# Minibinder variants against a bacterial zinc-finger protein

A tyrosine on a short strand was the landmark of this site, flanked by an alanine-glycine loop and a helical stretch bearing aspartates. The target was a bacterial transcription factor zinc-finger domain-containing protein, possibly one domain of it, and the binder was a helical minibinder of 87 residues. All structures and changes in binding described here were predicted, not measured.

Target sequence: MSAHLCPVCRYPELAEPPRTDAGPSYEVCPSCGFEFGVTDDDLGIPESEWRRRWLAEGARWQSSSPAPPGWDGAAQALG

Starting binder: SRRVDRLVEELEREILKRPGGEAVVAVVRRLVRHYRRLLAEVPPGDVAGRRELLRLFVRRLGRILRENFGERDLPAFFRILERIRNA

The two are predicted to dock like this:
């Protein structure tokens, strides 16, 4: 079982690699909300720009699922 | 729907005829799971919402195919995509 680091916010537990040679994962990072294949490919928003916006808005947990206990988005992003 | 499901299976079979097709089918299956998740959230009477999701699904399938295959292969795939779009 592999876990993969989100390149936007450094969330460590993505289920799929964000992108392979064949294409994107279509996974939504629960931490920052970036959707691989949609936010980038369809909406044209680079990972760095989404990171900037997410940090500016307080680095908040984006999923409706609960954040892990003790989760801290600003600390995760620096890590 | 059962009609979209059968056409996606047909598309996957066509993709598997080409070298590297397994990796492309893996991406297609992730996109199908994404589409089904979104579709489950559309209210029963929202025909326009379902049509919009289907349109986006087909557009994204088309992008995967164009990024992985050349002009020679694309017509066979796009004939199936058109049938999905009209399903």
């Amino acid at each position: 079982m592999s876990a993969h680091l989100c390149p936007v916010c450094r969330y460590p537990e993505l289920a799929e690699p964000p992108r392979t040679d064949a294409g994107p994962s279509y996974e939504v990072c629960p931490s920052c909300g970036f959707e691989f294949g949609v936010t980038d490919d369809d909406l044209g928003i680079p990972e760095s720009e989404w990171r900037r916006r997410w940090l500016a808005e307080g680095a908040r947990w984006q999923s409706s699922s609960p954040a892990p206990p003790g989760w801290d988005g600003a600390a995760q992003a620096l890590g | 729907s059962r009609r979209v499901d059968r056409l996606v299976e047909e598309l996957e079979r066509e993709i598997l005829k080409r070298p590297g097709g397994e990796a492309v089918v893996a991406v297609v299956r992730r996109l199908v799971r994404h589409y089904r998740r979104l579709l489950a959230e559309v209210p029963p009477g929202d025909v326009a919402g379902r049509r919009e999701l289907l349109r986006l699904f087909v557009r994204r399938l088309g992008r995967i195919l164009r990024e992985n295959f050349g002009e020679r292969d694309l017509p066979a795939f796009f004939r199936i995509l058109e049938r999905i779009r009209n399903a």

Each candidate was built on and compared with the incumbent, the best design at that point. Mutations always refer to the binder.

## Arg60Tyr and Arg63Ala

Both arginines, on binder helix 3, formed salt bridges with target Asp42. Arg60 also lay against target Val38, and Arg63 against target Asp41. Predicted affinity was lower with tyrosine and alanine in their places. The candidate could not be placed reliably on the target. Losing positive charge beside the aspartates was a likely cause, though the two effects could not be separated.

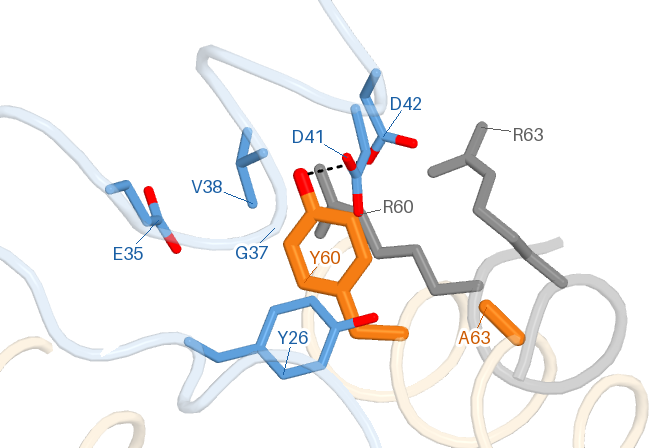
Arg60Tyr and Arg63Ala near target Tyr26, Val38, Asp41 and Asp42, with old side chains in gray, new ones in orange and target residues in blue. Throughout, dashed lines are the polar contacts of just the one model drawn; some don't hold up in repeat predictions, and the text doesn't count them.

## Arg30His and Arg63Asp

Arg30, on binder helix 2, rested against target Glu16 and Ser25, while Arg63 paired with target Asp42. The calculation disfavored this combination and gave no trustworthy binding geometry. An aspartate at position 63 might have been repelled by target Asp41 and Asp42, but the histidine's share was unknown.

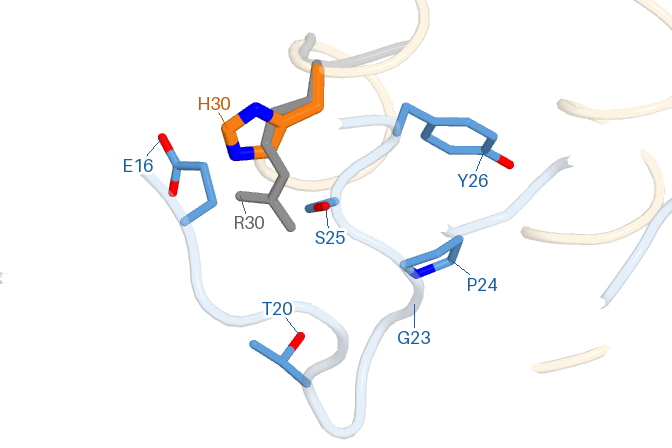
Arg30His, overlaid on the incumbent's pose, near target Glu16, Ser25 and Tyr26.

## Arg60His

Histidine replaced the arginine that lay across target Val38 and reached Asp42. This candidate was predicted to bind more weakly, and its contacts were uncertain. Histidine is shorter and mostly uncharged at neutral pH, so it probably could not sustain the salt bridge.

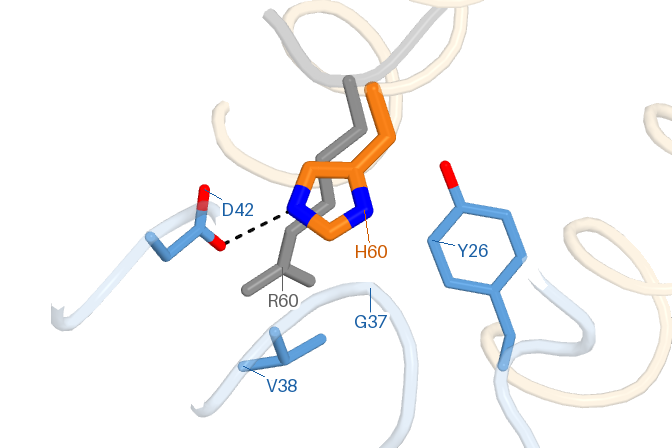
Arg60His beside target Tyr26, Gly37, Val38 and Asp42.

## Val27Glu and Leu31Ser

On binder helix 2, Val27 covered target Ala22 and Gly23, and Leu31 leaned on target Tyr26. The double mutant was inferior by the score. No dependable complex emerged. A charged group against the loop and a small polar one against the ring plausibly removed nonpolar packing, although either mutation could have dominated.

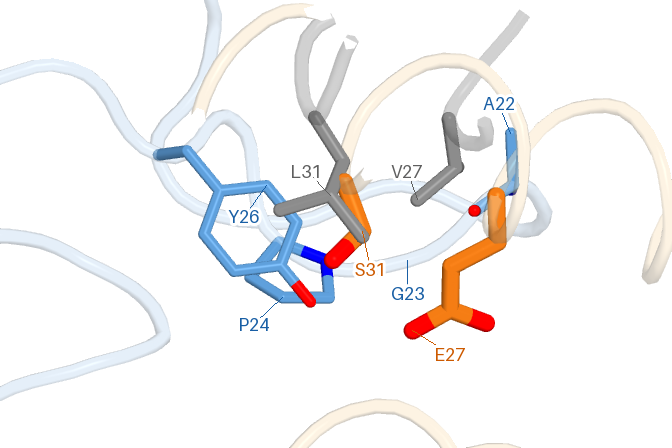
Val27Glu and Leu31Ser with target Ala22, Gly23, Pro24 and Tyr26.

## Asn68Trp

Asn68, on binder helix 3, sat against target Ala22 and hydrogen-bonded to its backbone. Tryptophan here was predicted to be deleterious, and the binding mode was unresolved. The bulky indole probably could not reproduce the small amide's close approach to the loop.

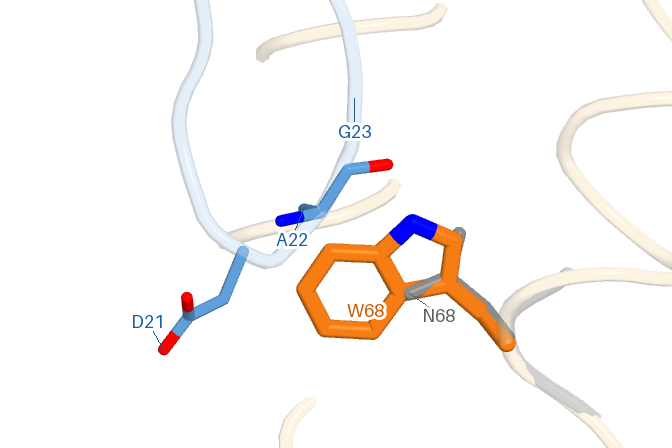
Asn68Trp, superimposed on the incumbent's pose, beside target Asp21, Ala22 and Gly23.

## Arg60Pro

Proline took the place of the helix 3 arginine that contacted target Val38 and Asp42. Predicted affinity was lower, with no well-defined placement of the binder. Besides removing the charge, proline lacks the backbone amide hydrogen that a helix uses and may have distorted this one.

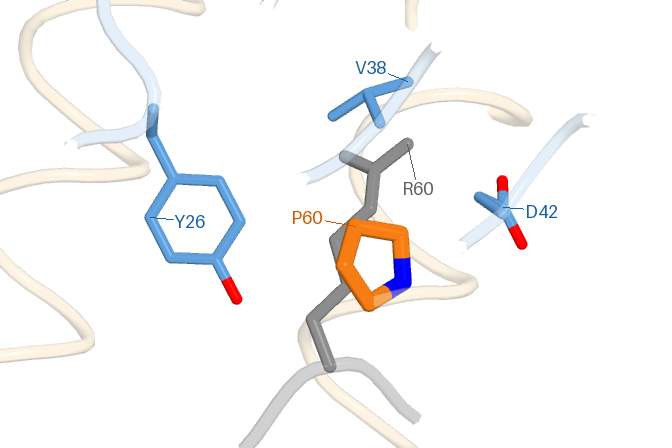
Arg60Pro near target Tyr26, Val38 and Asp42.

## Leu39Glu

Leu39, on binder helix 2, had no consistent contact with the target. Glutamate was disfavored by the calculation, and the complex became uncertain. Interface contacts did not explain this, although the leucine may have supported the binder's own fold.

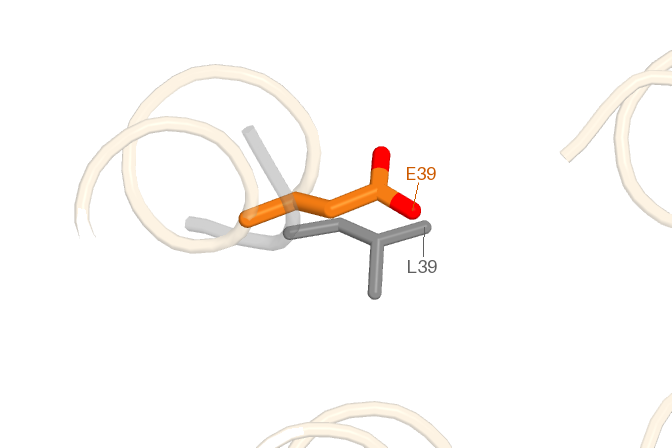
Leu39Glu, with no target residue close enough to draw.

## Val24Leu and Arg60His

Val24, on binder helix 2, only grazed target Ala22, whereas Arg60 engaged target Val38 and Asp42. The candidate was predicted to bind more weakly, so the starting design remained the incumbent. New contacts could not be assigned. Arg60His had been disfavored alone and might have sufficed to explain the result.

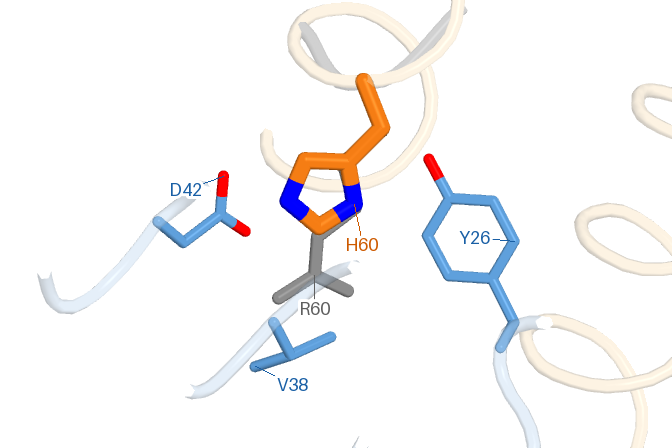
Arg60His, laid onto the incumbent's pose, with target Tyr26, Val38 and Asp42.

## Leu53Gln

Leu53, on binder helix 3, made no lasting contact with the target. With glutamine there, predicted affinity was much higher, and this candidate became the incumbent. Gln53 made no lasting contact either, so the interface offered no explanation. A polar side chain may have suited that spot in the binder's own structure better.

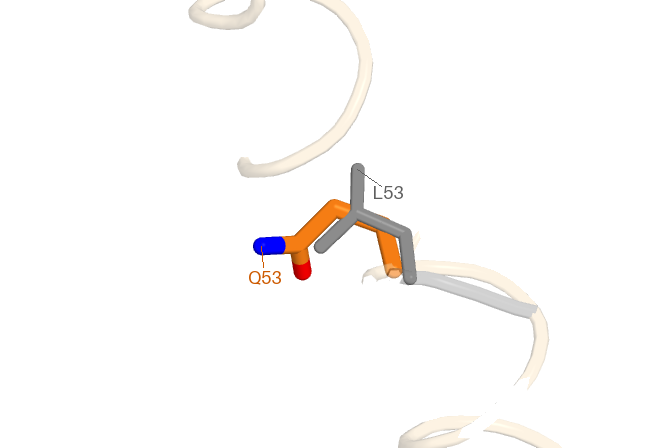
Leu53Gln, with no target residue within drawing range.

## Arg59Met

Arg59, on binder helix 3, formed a salt bridge with target Asp42. Methionine was predicted to be beneficial and was carried forward with Leu53Gln. Met59 merely brushed Asp42, and elsewhere binder Ile64 lost its packing against target Tyr26. These losses did not account for a gain. Possibly Arg59 had been redundant, crowding positive charge around an aspartate already served by binder Arg60 and Arg63.

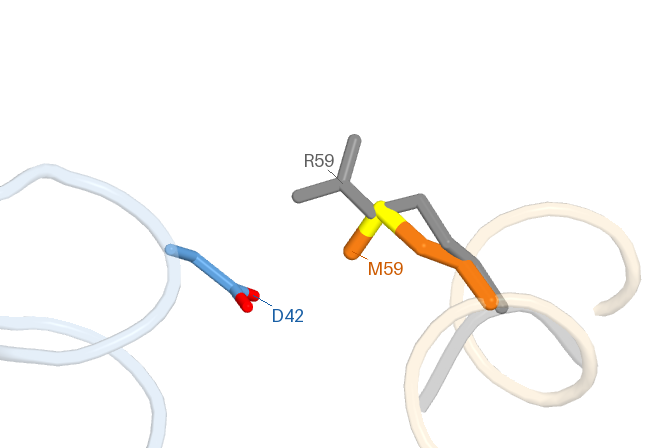
Arg59Met next to target Asp42.

## Arg30Ser and His34Phe

In the incumbent, binder Arg30 touched target Glu16 and Ser25 and now also formed a salt bridge with Glu16. His34, a turn further along helix 2, lay against target Tyr26 and hydrogen-bonded to target Glu35. The double mutant was predicted to bind more tightly, and both mutations were kept.

Ser30 only skimmed target Ser25 and Tyr26, while Phe34 nestled against target Tyr26 and Val38. Nonpolar packing across the ring and the valine may have outweighed the lost polar interactions, which compete with water. This comparison alone could not credit either mutation.

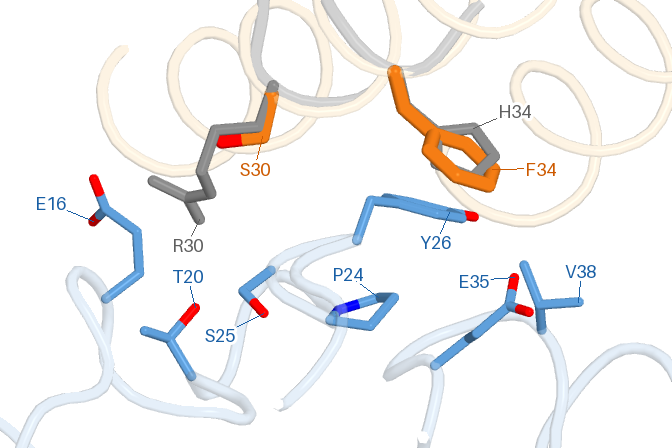
Arg30Ser and His34Phe among target Glu16, Ser25, Tyr26, Glu35 and Val38.

## Arg60Gln and Arg63Met

Both binder arginines still paired with target Asp42. Arg60 now rested on target Tyr26, and Arg63 lay against target Asp41 while hydrogen-bonding to the backbone of target Gly37. The candidate was far inferior by the score, and no credible docked arrangement was found. Glutamine and methionine are fairly long but neutral, which suggested that reach alone could not replace arginine's charged tip at one or both positions.

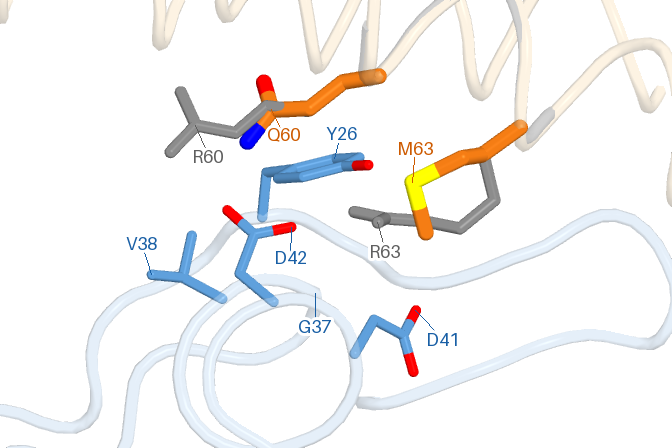
Arg60Gln and Arg63Met, overlaid on the incumbent's pose, near target Tyr26, Gly37, Asp41 and Asp42.

## Val32Arg and Gly62Ala

Neither Val32 on binder helix 2 nor Gly62 on helix 3 touched the target consistently. Together these mutations were predicted to be strongly deleterious. The new residues also lacked regular target contacts, leaving the result unexplained at the interface. Added bulk at either position might have disturbed how the binder's helices fitted together.

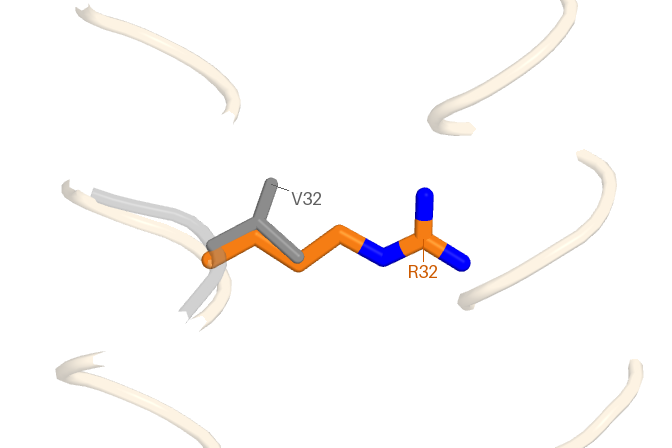
Val32Arg, with no target residue near enough to show.

## Arg37Pro and Arg63Glu

Arg37, on binder helix 2, made glancing contact with target Tyr26, while Arg63 engaged target Gly37, Asp41 and Asp42. Predicted affinity was much lower, and the binder's position could not be established. A proline within the helix and a carboxylate facing the aspartates were both plausible causes.

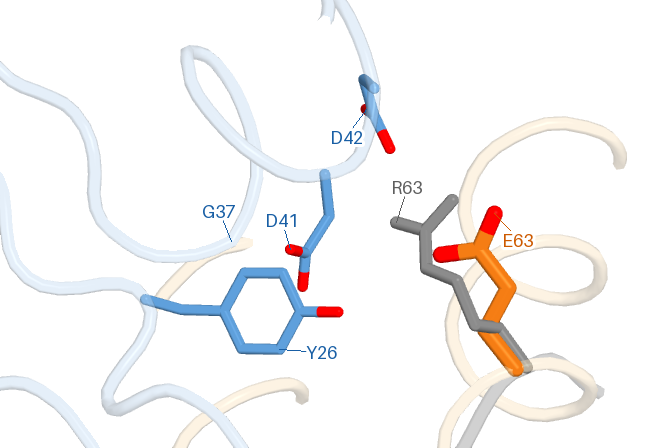
Arg63Glu, superimposed on the incumbent's pose, with target Tyr26, Gly37, Asp41 and Asp42.

## Phe34His

This mutation restored histidine where binder Phe34 met target Tyr26 and Val38, leaving Ser30 in place. The calculation disfavored the reversion, so Phe34 stayed. His34 lay against target Tyr26 and Glu35 and regained its hydrogen bond to Glu35, but lacked the Val38 contact. With position 34 isolated, the result suggested that nonpolar packing was worth more here than that hydrogen bond.

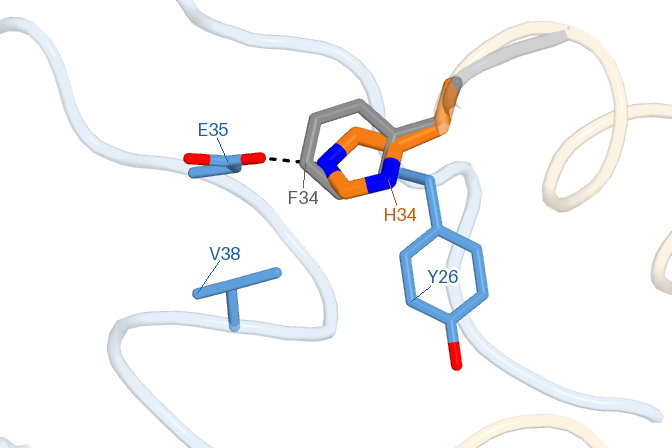
Phe34His beside target Tyr26, Glu35 and Val38.

## Leu31Val and Arg60Leu

Binder Leu31 and Arg60 both bordered target Tyr26, and Arg60 also bridged to target Asp42. This candidate was predicted to bind far more weakly and yielded no reliable interface. Valine may have been too short to reach the ring, and leucine could not supply a salt bridge, but their separate costs were unknown.

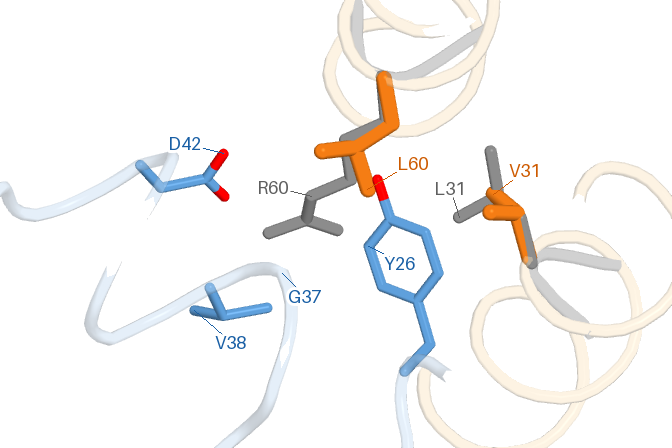
Leu31Val and Arg60Leu, laid onto the incumbent's pose, near target Tyr26, Val38 and Asp42.

## Arg30Ser, His34Phe, Leu53Gln and Arg59Met together

The best design overall carried these four mutations. Its predicted affinity was much higher than that of the start, and its interface was modelled with confidence.

Final binder: SRRVDRLVEELEREILKRPGGEAVVAVVRSLVRFYRRLLAEVPPGDVAGRREQLRLFVMRLGRILRENFGERDLPAFFRILERIRNA

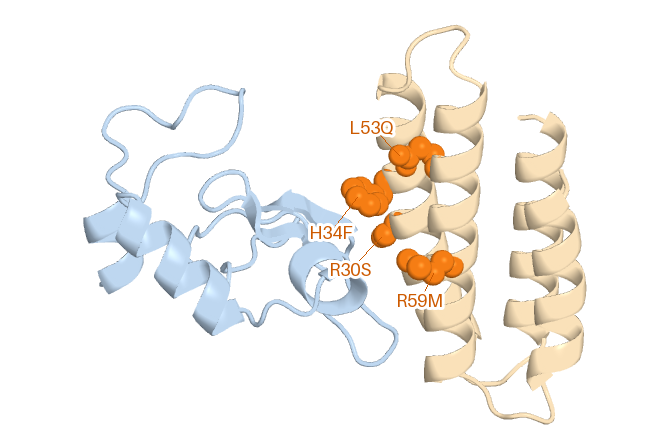
The final complex, with the target in pale blue, the binder in pale orange and the side chains that differ from the start as orange spheres.

## What the predictions favored

On binder helix 2, the predictions favored a nonpolar face: Val27 over target Ala22 and Gly23, Leu31 against target Tyr26, and Phe34 spanning target Tyr26 and Val38. On helix 3, they favored long, positive side chains at positions 60 and 63, both reaching target Asp42, and a small amide at position 68 bonded to the backbone of target Ala22. Single mutations supported the preferences at 34, 60 and 68, whereas those at 27, 31 and 63 rested on paired changes.

Not every salt bridge was needed, since the favored design did without those of binder Arg30 and Arg59. Away from the interface, glutamine was strongly preferred to leucine at position 53. The calculations argued against removing the charge at 60, neutral or acidic residues at 63, polar or shortened side chains in the patch formed by 27 and 31, tryptophan at 68, and proline in either contacting helix. They also disfavored Leu39Glu and the pairing of Val32Arg with Gly62Ala, so positions without target contacts were not automatically free to vary.